# Sequence Changes in an Antibody Fv Against a Bacterial Carrier Domain

The target is a carrier domain-containing protein from Actinomycetes.

Target sequence: MPDTTDTRAAIEAAARDQLSLVLVPEVEPEAIDPGADMVAAYGLTSLNKVLFLTEVCEETGVDLAHFTEHDLADMKTLGDVTEALARHHHATTGA

Starting antibody Fv, VH and VL, with each chain numbered sequentially from its first residue: VH: QVQLKQSGPGLVAPSQSLSITCTVSGFSSSHYIVSWVRQPPGKGLEWLGVIASPDLGLYNSALKSRLTISKDNSKSQVFLKMNSLQSEDTARYYCASLVNIYQYTKYWGQGTSVTVSA VL: DVLMTQSPLSLPVSLGDQASISCRSSQSLLNSLGPNYIEWYLQKPGQSPKLLIYKLSKRASGVPNRFSGSGSGTDFTLKISRVEAEDLGVYYCFQEAQEPMTFGGGTKLEIK

Modelled complex:
């Protein structure tokens, strides 16, 4: 459980950083509401959502190929992104 | 150096299909995004779509019914396929990739000139 | 679909002039945070397009500071403070705020 919790926290931190960077203007990572709809609250475009997910996957080691267009449509909040990636993250501890 | 090299036929008969391959090299990771753009002779640019992974892409809705963009991660290749070609599909077709979101660097293929003639 | 209308279609200049190219969208491209996802490209004869400006006003790597982008809502402008010979070609605006993403019709920058 501790490794899973640390993994989720690392994924959330990466998602906050990458969402902050694709938004124009940037929103501080700490100011992002993980429950807010990213389109409605932050104006996230479809292309920038794809870019954002790609970068979070690169940073966290989650394989982007796990996600389809339907999965992306279901990721409405930062919390949704974190949860979806956490389900597919491979633990590196003990490797 | 990042490079995008295109291959595919230059002359296509009407009603036939087009297939263009964009081979990507020089990336440090397999997570790259490729866009497709075309330009009819003497005219402007038209966005066709973008692909990030085999099941994740965005498509120009006007062309969606006859356009497929696909990605083969094992070969570092992205494909543009278009069915039912007509004379108005005559254009130079480009692939382009966004390499670095922080520096926002784009690299373009050399373009593939496609002529649809009887 | 968002129509991007550029003006002028042709812009003859002398080297050293300031140039201003306009792009107007058929509907507002503002989002809840304000700024617009607007890009500007230069295509020189026989070449692939080259990105100049992204995210409305940010210069792409290697692009000189004589290029600047601005605008809001439906009205966008690319300015070149002192035109040089390598600046000649066709300029396109591009919006990635709404699907399908669309280019403007182009503005040809050419010598008088």
């Amino acid at each position: 459980m501790p490794d899973t919790t640390d993994t989720r926290a690392a994924i959330e931190a990466a998602a906050r950083d990458q969402l902050s960077l694709v938004l124009v203007p940037e929103v501080e990572p700490e100011a992002i509401d993980p429950g807010a709809d990213m389109v409605a609250a932050y104006g996230l475009t479809s292309l920038n959502k794809v870019l954002f997910l790609t970068e979070v996957c690169e940073e966290t080691g989650v394989d982007l190929a796990h996600f389809t267009e339907h999965d992306l449509a279901d990721m409405k909040t930062l919390g949704d992104v974190t949860e979806a990636l956490a389900r597919h993250h491979h633990a590196t501890t003990g490797a | 150096q990042v490079q995008l090299k295109q291959s595919g036929p230059g002359l296509v008969a009407p009603s036939q299909s087009l297939s263009i391959t964009c081979t990507v090299s020089g990336f440090s990771s397999s997570h790259y995004i490729v866009s497709w753009v075309r330009q009819p002779p003497g005219k402007g640019l038209e966005w066709l779509g973008v692909i990030a992974s085999p099941d994740l892409g965005l498509y120009n809705s006007a062309l969606k019914s006859r356009l497929t963009i696909s990605k083969d991660n094992s070969k570092s290749q992205v494909f543009l396929k278009m069915n039912s070609l007509q004379s108005e599909d005559t254009a130079r077709y480009y692939c382009a990739s966004l390499v670095n979101i922080y520096q926002y660097t784009k690299y373009w293929g050399q373009g593939t000139s496609v002529t649809v003639s009887a | 679909d968002v129509l991007m209308t550029q003006s002028p279609l042709s812009l003859p200049v002398s080297l050293g002039d300031q140039a201003s190219i306009s792009c107007r969208s058929s509907q507002s491209l503002l989002n809840s945070l304000g700024p617009n996802y607007i890009e500007w490209y230069l295509q020189k004869p026989g070449q692939s397009p080259k990105l100049l400006i992204y995210k409305l006003s940010k210069r792409a790597s290697g692009v000189p500071n004589r290029f600047s982008g601005s605008g809001s809502g439906t009205d966008f402008t690319l300015k070149i403070s002192r035109v040089e010979a390598e600046d000649l070609g066709v300029y396109y605006c591009f919006q990635e705020a709404q699907e399908p993403m669309t280019f403007g019709g182009g503005t040809k920058l050419e010598i008088k």

Every structure and every verdict on binding below is a computed prediction from a modelled interface, not a laboratory measurement.

1. The first mutant carried two VH changes in CDR-H2, G57E and L58F. Relative to the starting design, the pair made the predicted interaction with the target weaker, so neither was kept. VH L58 had packed against target S46 and L47; F58 lay against V50 and E69 instead. E57, like G57, made only marginal contact with E69. The larger aromatic ring may have suited the S46/L47 surface less well, but the pair leaves the two effects unseparated.

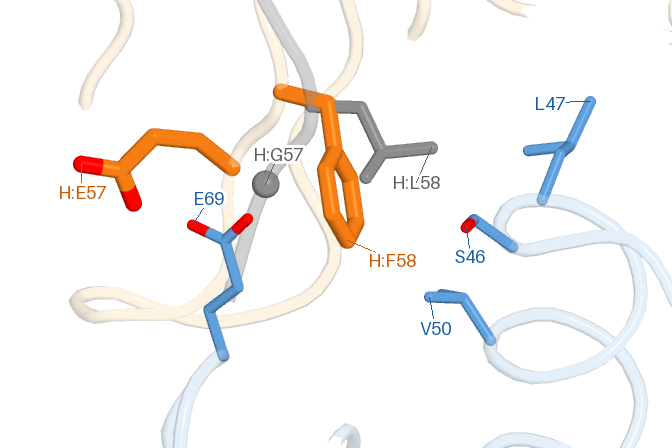
VH G57E and L58F near target S46, L47, V50 and E69, with the old side chains in gray, the new ones in orange and the target in blue. In every panel, a dashed line is a polar contact in that particular model; a bond that most other predictions lack is treated as absent in the text.

2. The next mutant combined VH H31N in CDR-H1 with VL L33N in CDR-L1. Together these changes increased the binder's predicted affinity for the target, and both entered the working design. VH H31 had packed on T54, C57 and E58 and hydrogen-bonded to E58. The N31 side chain hydrogen-bonded to the backbone of C57, V62 and L64. VL L33 had packed on L23, P25 and Y42; N33 kept only Y42, adding a hydrogen bond to its backbone. Small polar amides probably suited these exposed backbone groups, though the credit is shared.

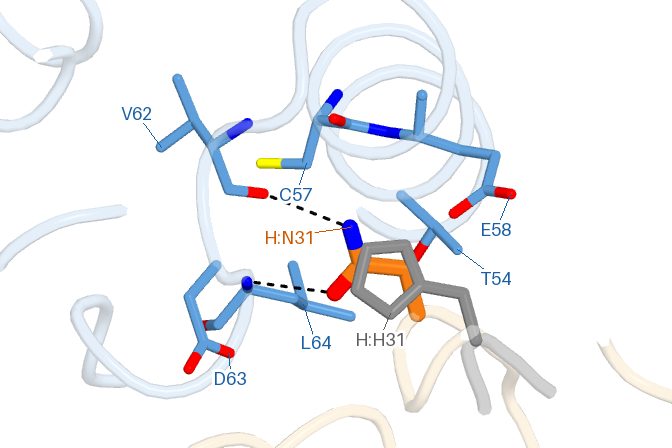
VH H31N near target T54, C57, E58, V62, D63 and L64.

3. Mutant VH Y32M, in CDR-H1; predicted target binding diminished, and Y32 stayed. Y32 had only grazed T54 and L64, and M32 made no steady contact at all. Neighbouring VH N31 also lost its hold on C57, and VH S28 its hydrogen bond to E58. The aromatic ring may therefore have helped to support the loop more than it touched the target itself.

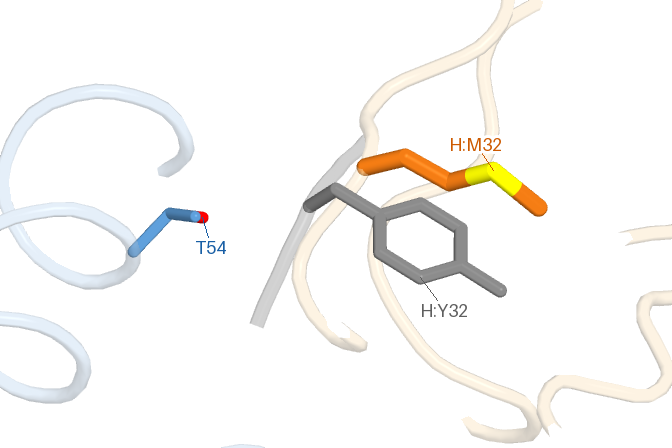
VH Y32M near target T54.

4. Variant VL E99H, in CDR-L3, had a predicted affinity that was decreased relative to the working design, so the change was dropped. E99 had lightly touched target S46, whereas H99 found no steady partner. Elsewhere, VL K58 lost its salt bridge with E26 and VH L58 its packing on L47, while VL Y37 gained a hydrogen bond to the backbone of V22. The likeliest reason is that histidine did not replace the glutamate's polar contact.

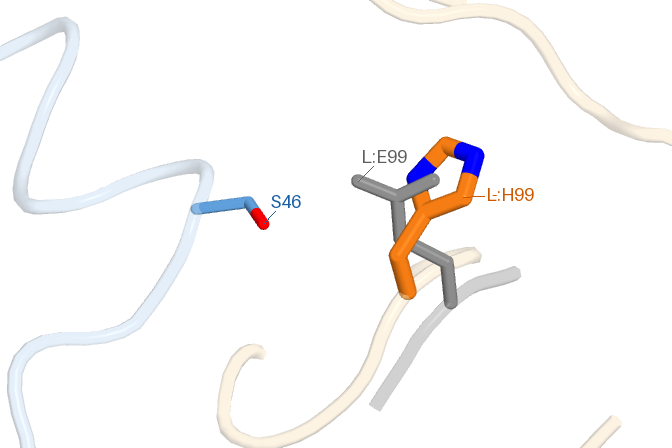
VL E99H near target S46.

5. Two VH changes came next, S53H in CDR-H2 and Y102H in CDR-H3. Relative to the working design, they made the predicted interaction much weaker, and both were rejected. The local contacts do not explain so large a drop: H53 still hydrogen-bonded to the backbone of F67, added a similar bond at L64 and packed on A65, while H102 still packed on L21. VH N31 did lose its contacts with C57, but which change was responsible is unknown.

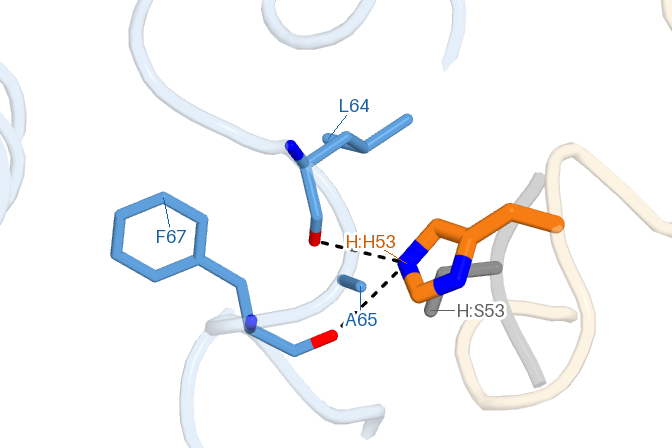
VH S53H near target L64, A65 and F67.

6. Within the binder, the single VH change V99R, in CDR-H3, increased predicted affinity for the target, and R99 joined the working design. The listed contacts barely moved, since both V99 and R99 made only marginal contact with E55. A plausible reason is charge: arginine is positive and its neighbour E55 is negative, so the two should attract even without a well-formed salt bridge.

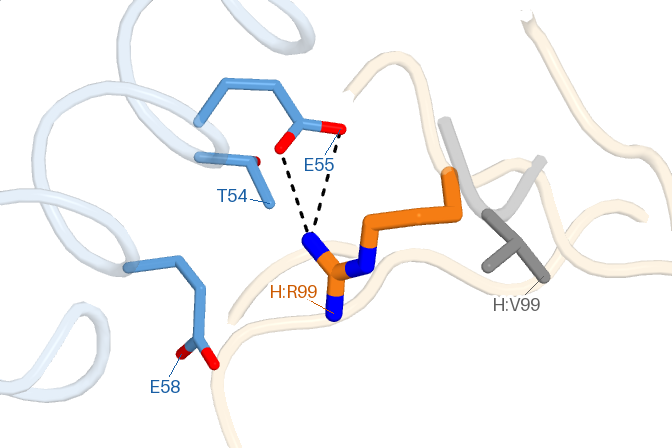
VH V99R near target T54, E55 and E58.

7. Mutant VH N31P plus I33L, both in CDR-H1; predicted target binding greatly diminished, and neither change was kept. N31 had hydrogen-bonded to the backbone of V62 and L64 and packed on C57, E58 and L64. P31 packed only on T54 and E58. L33 kept the contacts of I33 with L51 and T54 and added V50. Proline's side chain cannot hydrogen-bond, which probably accounts for part of the loss, although the pair was not separated.

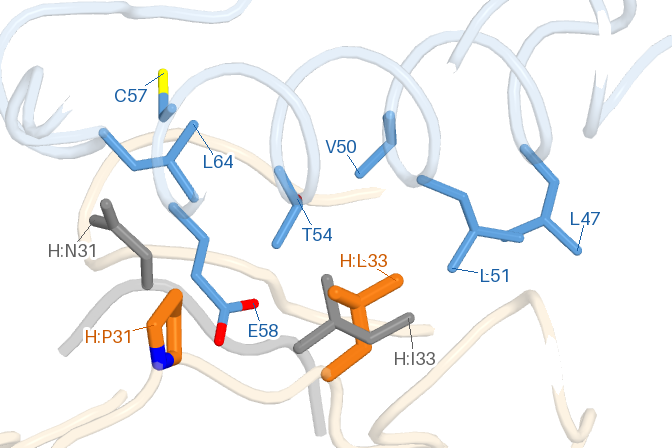
VH N31P and I33L near target L47, V50, L51, T54, C57, E58 and L64.

8. Variant VH Y32R, in CDR-H1, had lower predicted affinity than the working design and was set aside. As with methionine at this position, the replacement made no steady contact where Y32 had grazed T54 and L64. VH N31 lost its packing on E58 and its hydrogen bond to the backbone of V62. Neither methionine nor arginine has an aromatic ring, so the ring itself may be what matters here.

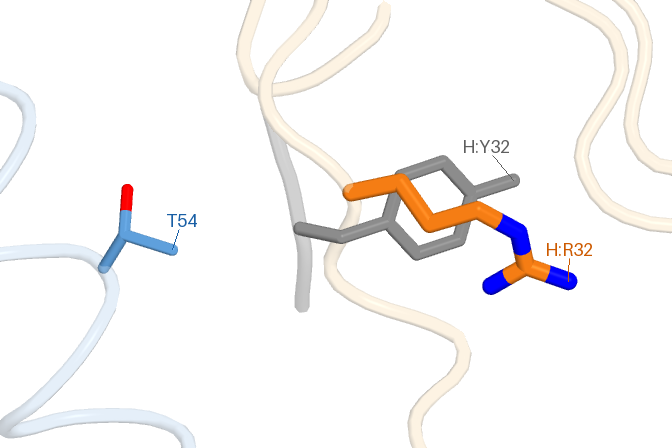
VH Y32R near target T54.

9. The change VH N31S, in CDR-H1, was made alone. Relative to the working design, it made the predicted interaction with the target much weaker, and N31 was retained. S31 hydrogen-bonded to E58 and packed on it, but gave up the packing on C57 and L64 and the bonds to the backbone of V62 and L64. Serine is polar but shorter than asparagine, and probably could not span the same groups.

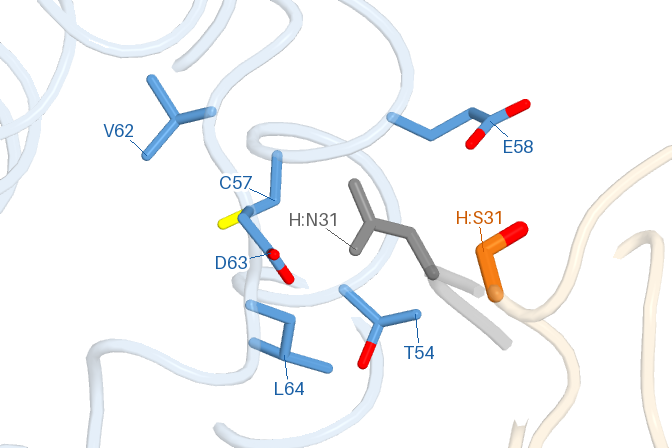
VH N31S near target T54, C57, E58, V62, D63 and L64.

10. VH N31L, in CDR-H1, was paired with VH I101R, in CDR-H3. Within the binder, these changes greatly decreased predicted affinity for the target, and both were discarded. L31 still packed on E58 and L64 but lost the bonds to the backbone of V62 and L64, as a nonpolar side chain must. R101 exchanged the packing of I101 on E55 for a salt bridge with it. That new salt bridge did not rescue the pair.

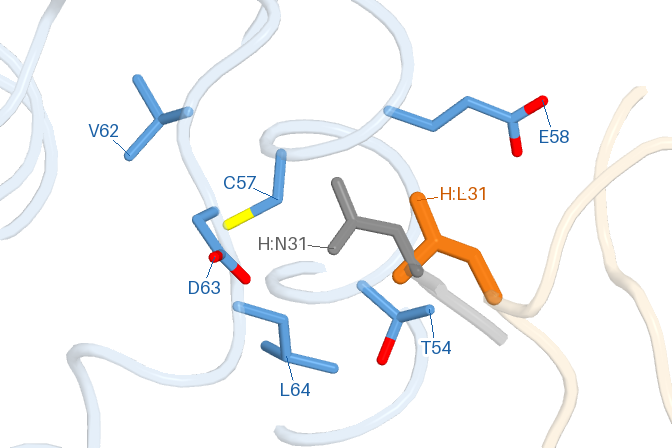
VH N31L near target T54, C57, E58, V62, D63 and L64.

11. Mutant VH R99I, in CDR-H3; predicted target binding diminished, so R99 stayed. Like R99, I99 made only marginal contact with E55. VH F27 gained packing on E58, while VH S28 lost its hydrogen bond there. Isoleucine removed the positive charge near E55, which fits the earlier gain when arginine replaced valine at this position.

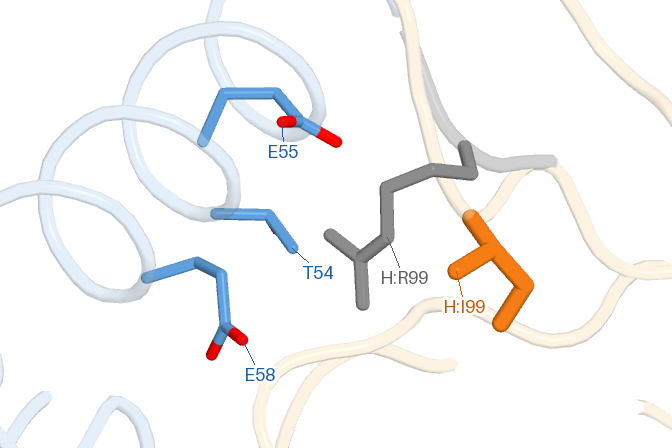
VH R99I near target T54, E55 and E58.

12. Variant VH L56D, in CDR-H2, with VH N100D, in CDR-H3, had a predicted affinity far below that of the working design, and neither change was kept. L56 had packed on T68, E69 and L72, and the backbone of N100 had hydrogen-bonded to E55. Neither new aspartate could be placed reliably, so its contacts are unknown. Both put negative charge where the original residues had met glutamates, and repulsion is a reasonable suspect.

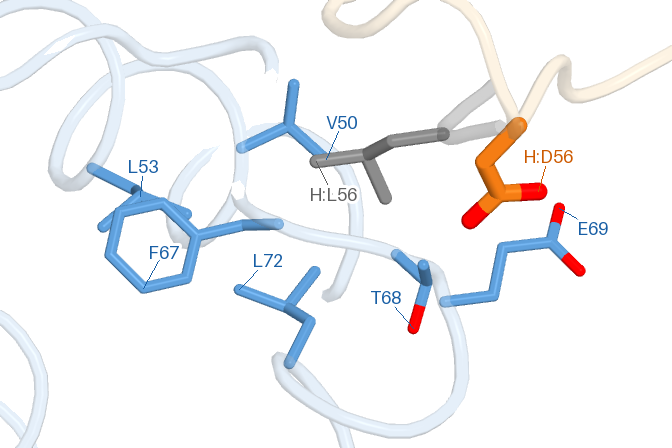
VH L56D, laid onto the earlier design's pose, near target V50, L53, F67, T68, E69 and L72.

13. VH G57D, in CDR-H2, was joined by VH I101L, in CDR-H3. Relative to the working design, the pair made the predicted interaction neither stronger nor weaker, and the working design was left unchanged. D57 brought a negative charge close to E69, while L101 kept the packing on E55 and added L21 and V22. A small penalty and a small gain may have cancelled, but the pair cannot show this.

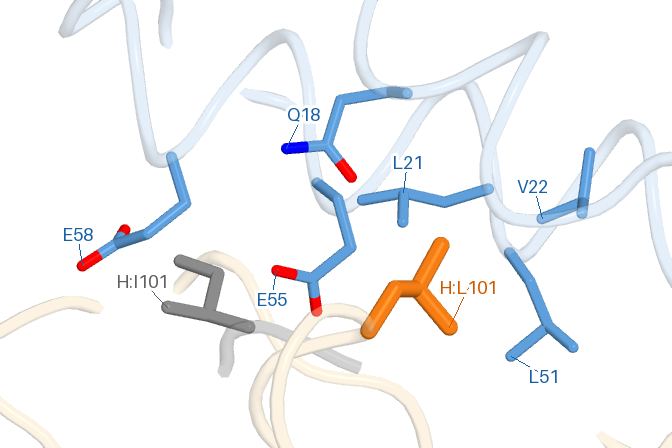
VH I101L near target Q18, L21, V22, L51, E55 and E58.

14. The next mutant joined VH N100T, in CDR-H3, to VL N36S, in CDR-L1. Within the binder, these changes increased predicted affinity for the target, and both were carried forward. T100 kept the backbone hydrogen bond to E55, packed on that residue and added a hydrogen bond to Q18. S36 only brushed V24, where N36 had made no steady contact. Threonine's small, partly polar side chain plausibly suited this spot, though the credit remains shared.

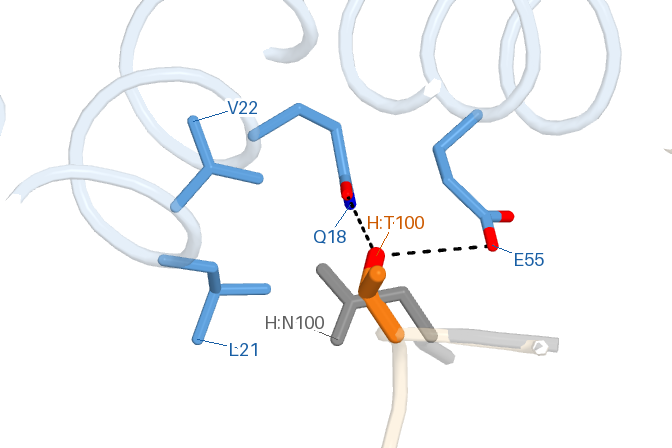
VH N100T near target Q18, L21, V22 and E55.

15. Mutant VH D55E, in CDR-H2, plus VL E99D, in CDR-L3; predicted target binding diminished, and both originals stayed. E55 reproduced the contacts of D55, packing on T68 and pairing backbone to backbone with E69. VL D99 lost the hydrogen bond that E99 had made to S46, perhaps because aspartate is shorter. VH N31 also lost contacts with C57 and L64, so the cause is not settled.

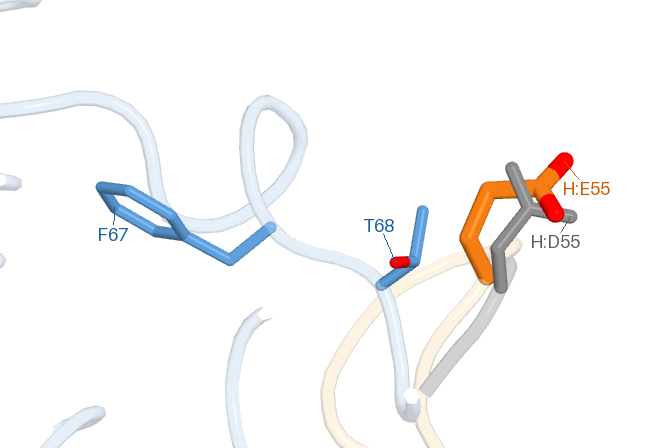
VH D55E near target F67 and T68.

16. Variant VH S29K, in CDR-H1, with VL Y37F, in CDR-L1, had a predicted affinity that was decreased relative to the working design, so both were dropped. K29 exchanged the hydrogen bond of S29 to E58 for packing there and a salt bridge with E55. F37 kept V24 and T45 but lost N48 and the hydrogen bond to the backbone of V22. Phenylalanine lacks tyrosine's hydroxyl, a likely part of the cost.

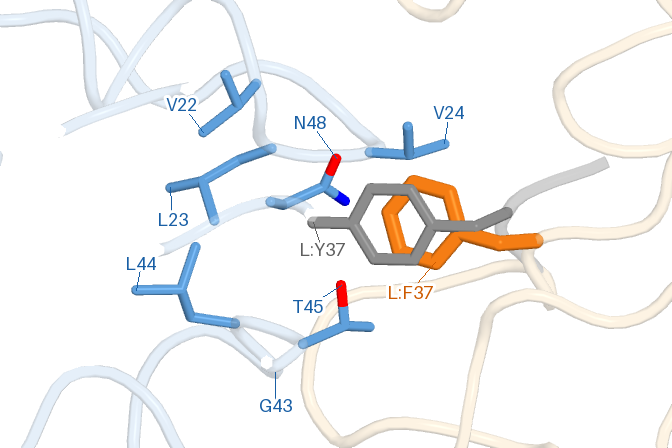
VL Y37F near target V22, L23, V24, G43, L44, T45 and N48.

The best design overall was therefore the one formed at mutant 14, with VH H31N, V99R and N100T and VL L33N and N36S. Its predicted binding was far stronger than the starting design's.

Final design, VH and VL: VH: QVQLKQSGPGLVAPSQSLSITCTVSGFSSSNYIVSWVRQPPGKGLEWLGVIASPDLGLYNSALKSRLTISKDNSKSQVFLKMNSLQSEDTARYYCASLRTIYQYTKYWGQGTSVTVSA VL: DVLMTQSPLSLPVSLGDQASISCRSSQSLLNSNGPSYIEWYLQKPGQSPKLLIYKLSKRASGVPNRFSGSGSGTDFTLKISRVEAEDLGVYYCFQEAQEPMTFGGGTKLEIK

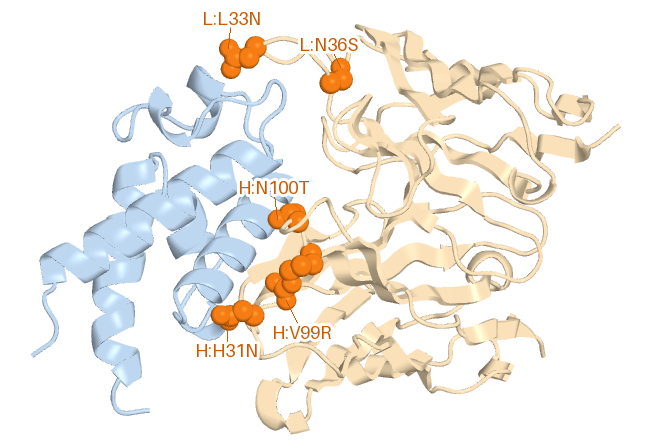
The whole final complex, with the target in pale blue, the binder in pale orange and the side chains that differ from the start as orange spheres.

**What this target wants from a binder**

The predictions favor asparagine at VH 31, where its side chain reaches the backbone of C57, V62 and L64. Serine alone was much worse there, and proline and leucine failed in pairs. Near E55, they favor a positive charge at VH 99, supported by single changes in both directions, and, less certainly, threonine at VH 100. VH Y32 is best left aromatic.

Leucines at VH 56 and 58 supply greasy packing, though their replacements were tested only in pairs. On VL, glutamate at 99 suits S46, while N33 and the hydroxyl of Y37 appear useful, again on paired evidence. VL K55 and K58 form salt bridges with E26 in the final model but were never varied.

The predictions advise against shortening or greasing VH 31, removing the charge at VH 99, and, more tentatively, placing acids at VH 56 or 100, close to target glutamates. VH 57 remains unsettled, and a new salt bridge with E55 did not by itself ensure a better design.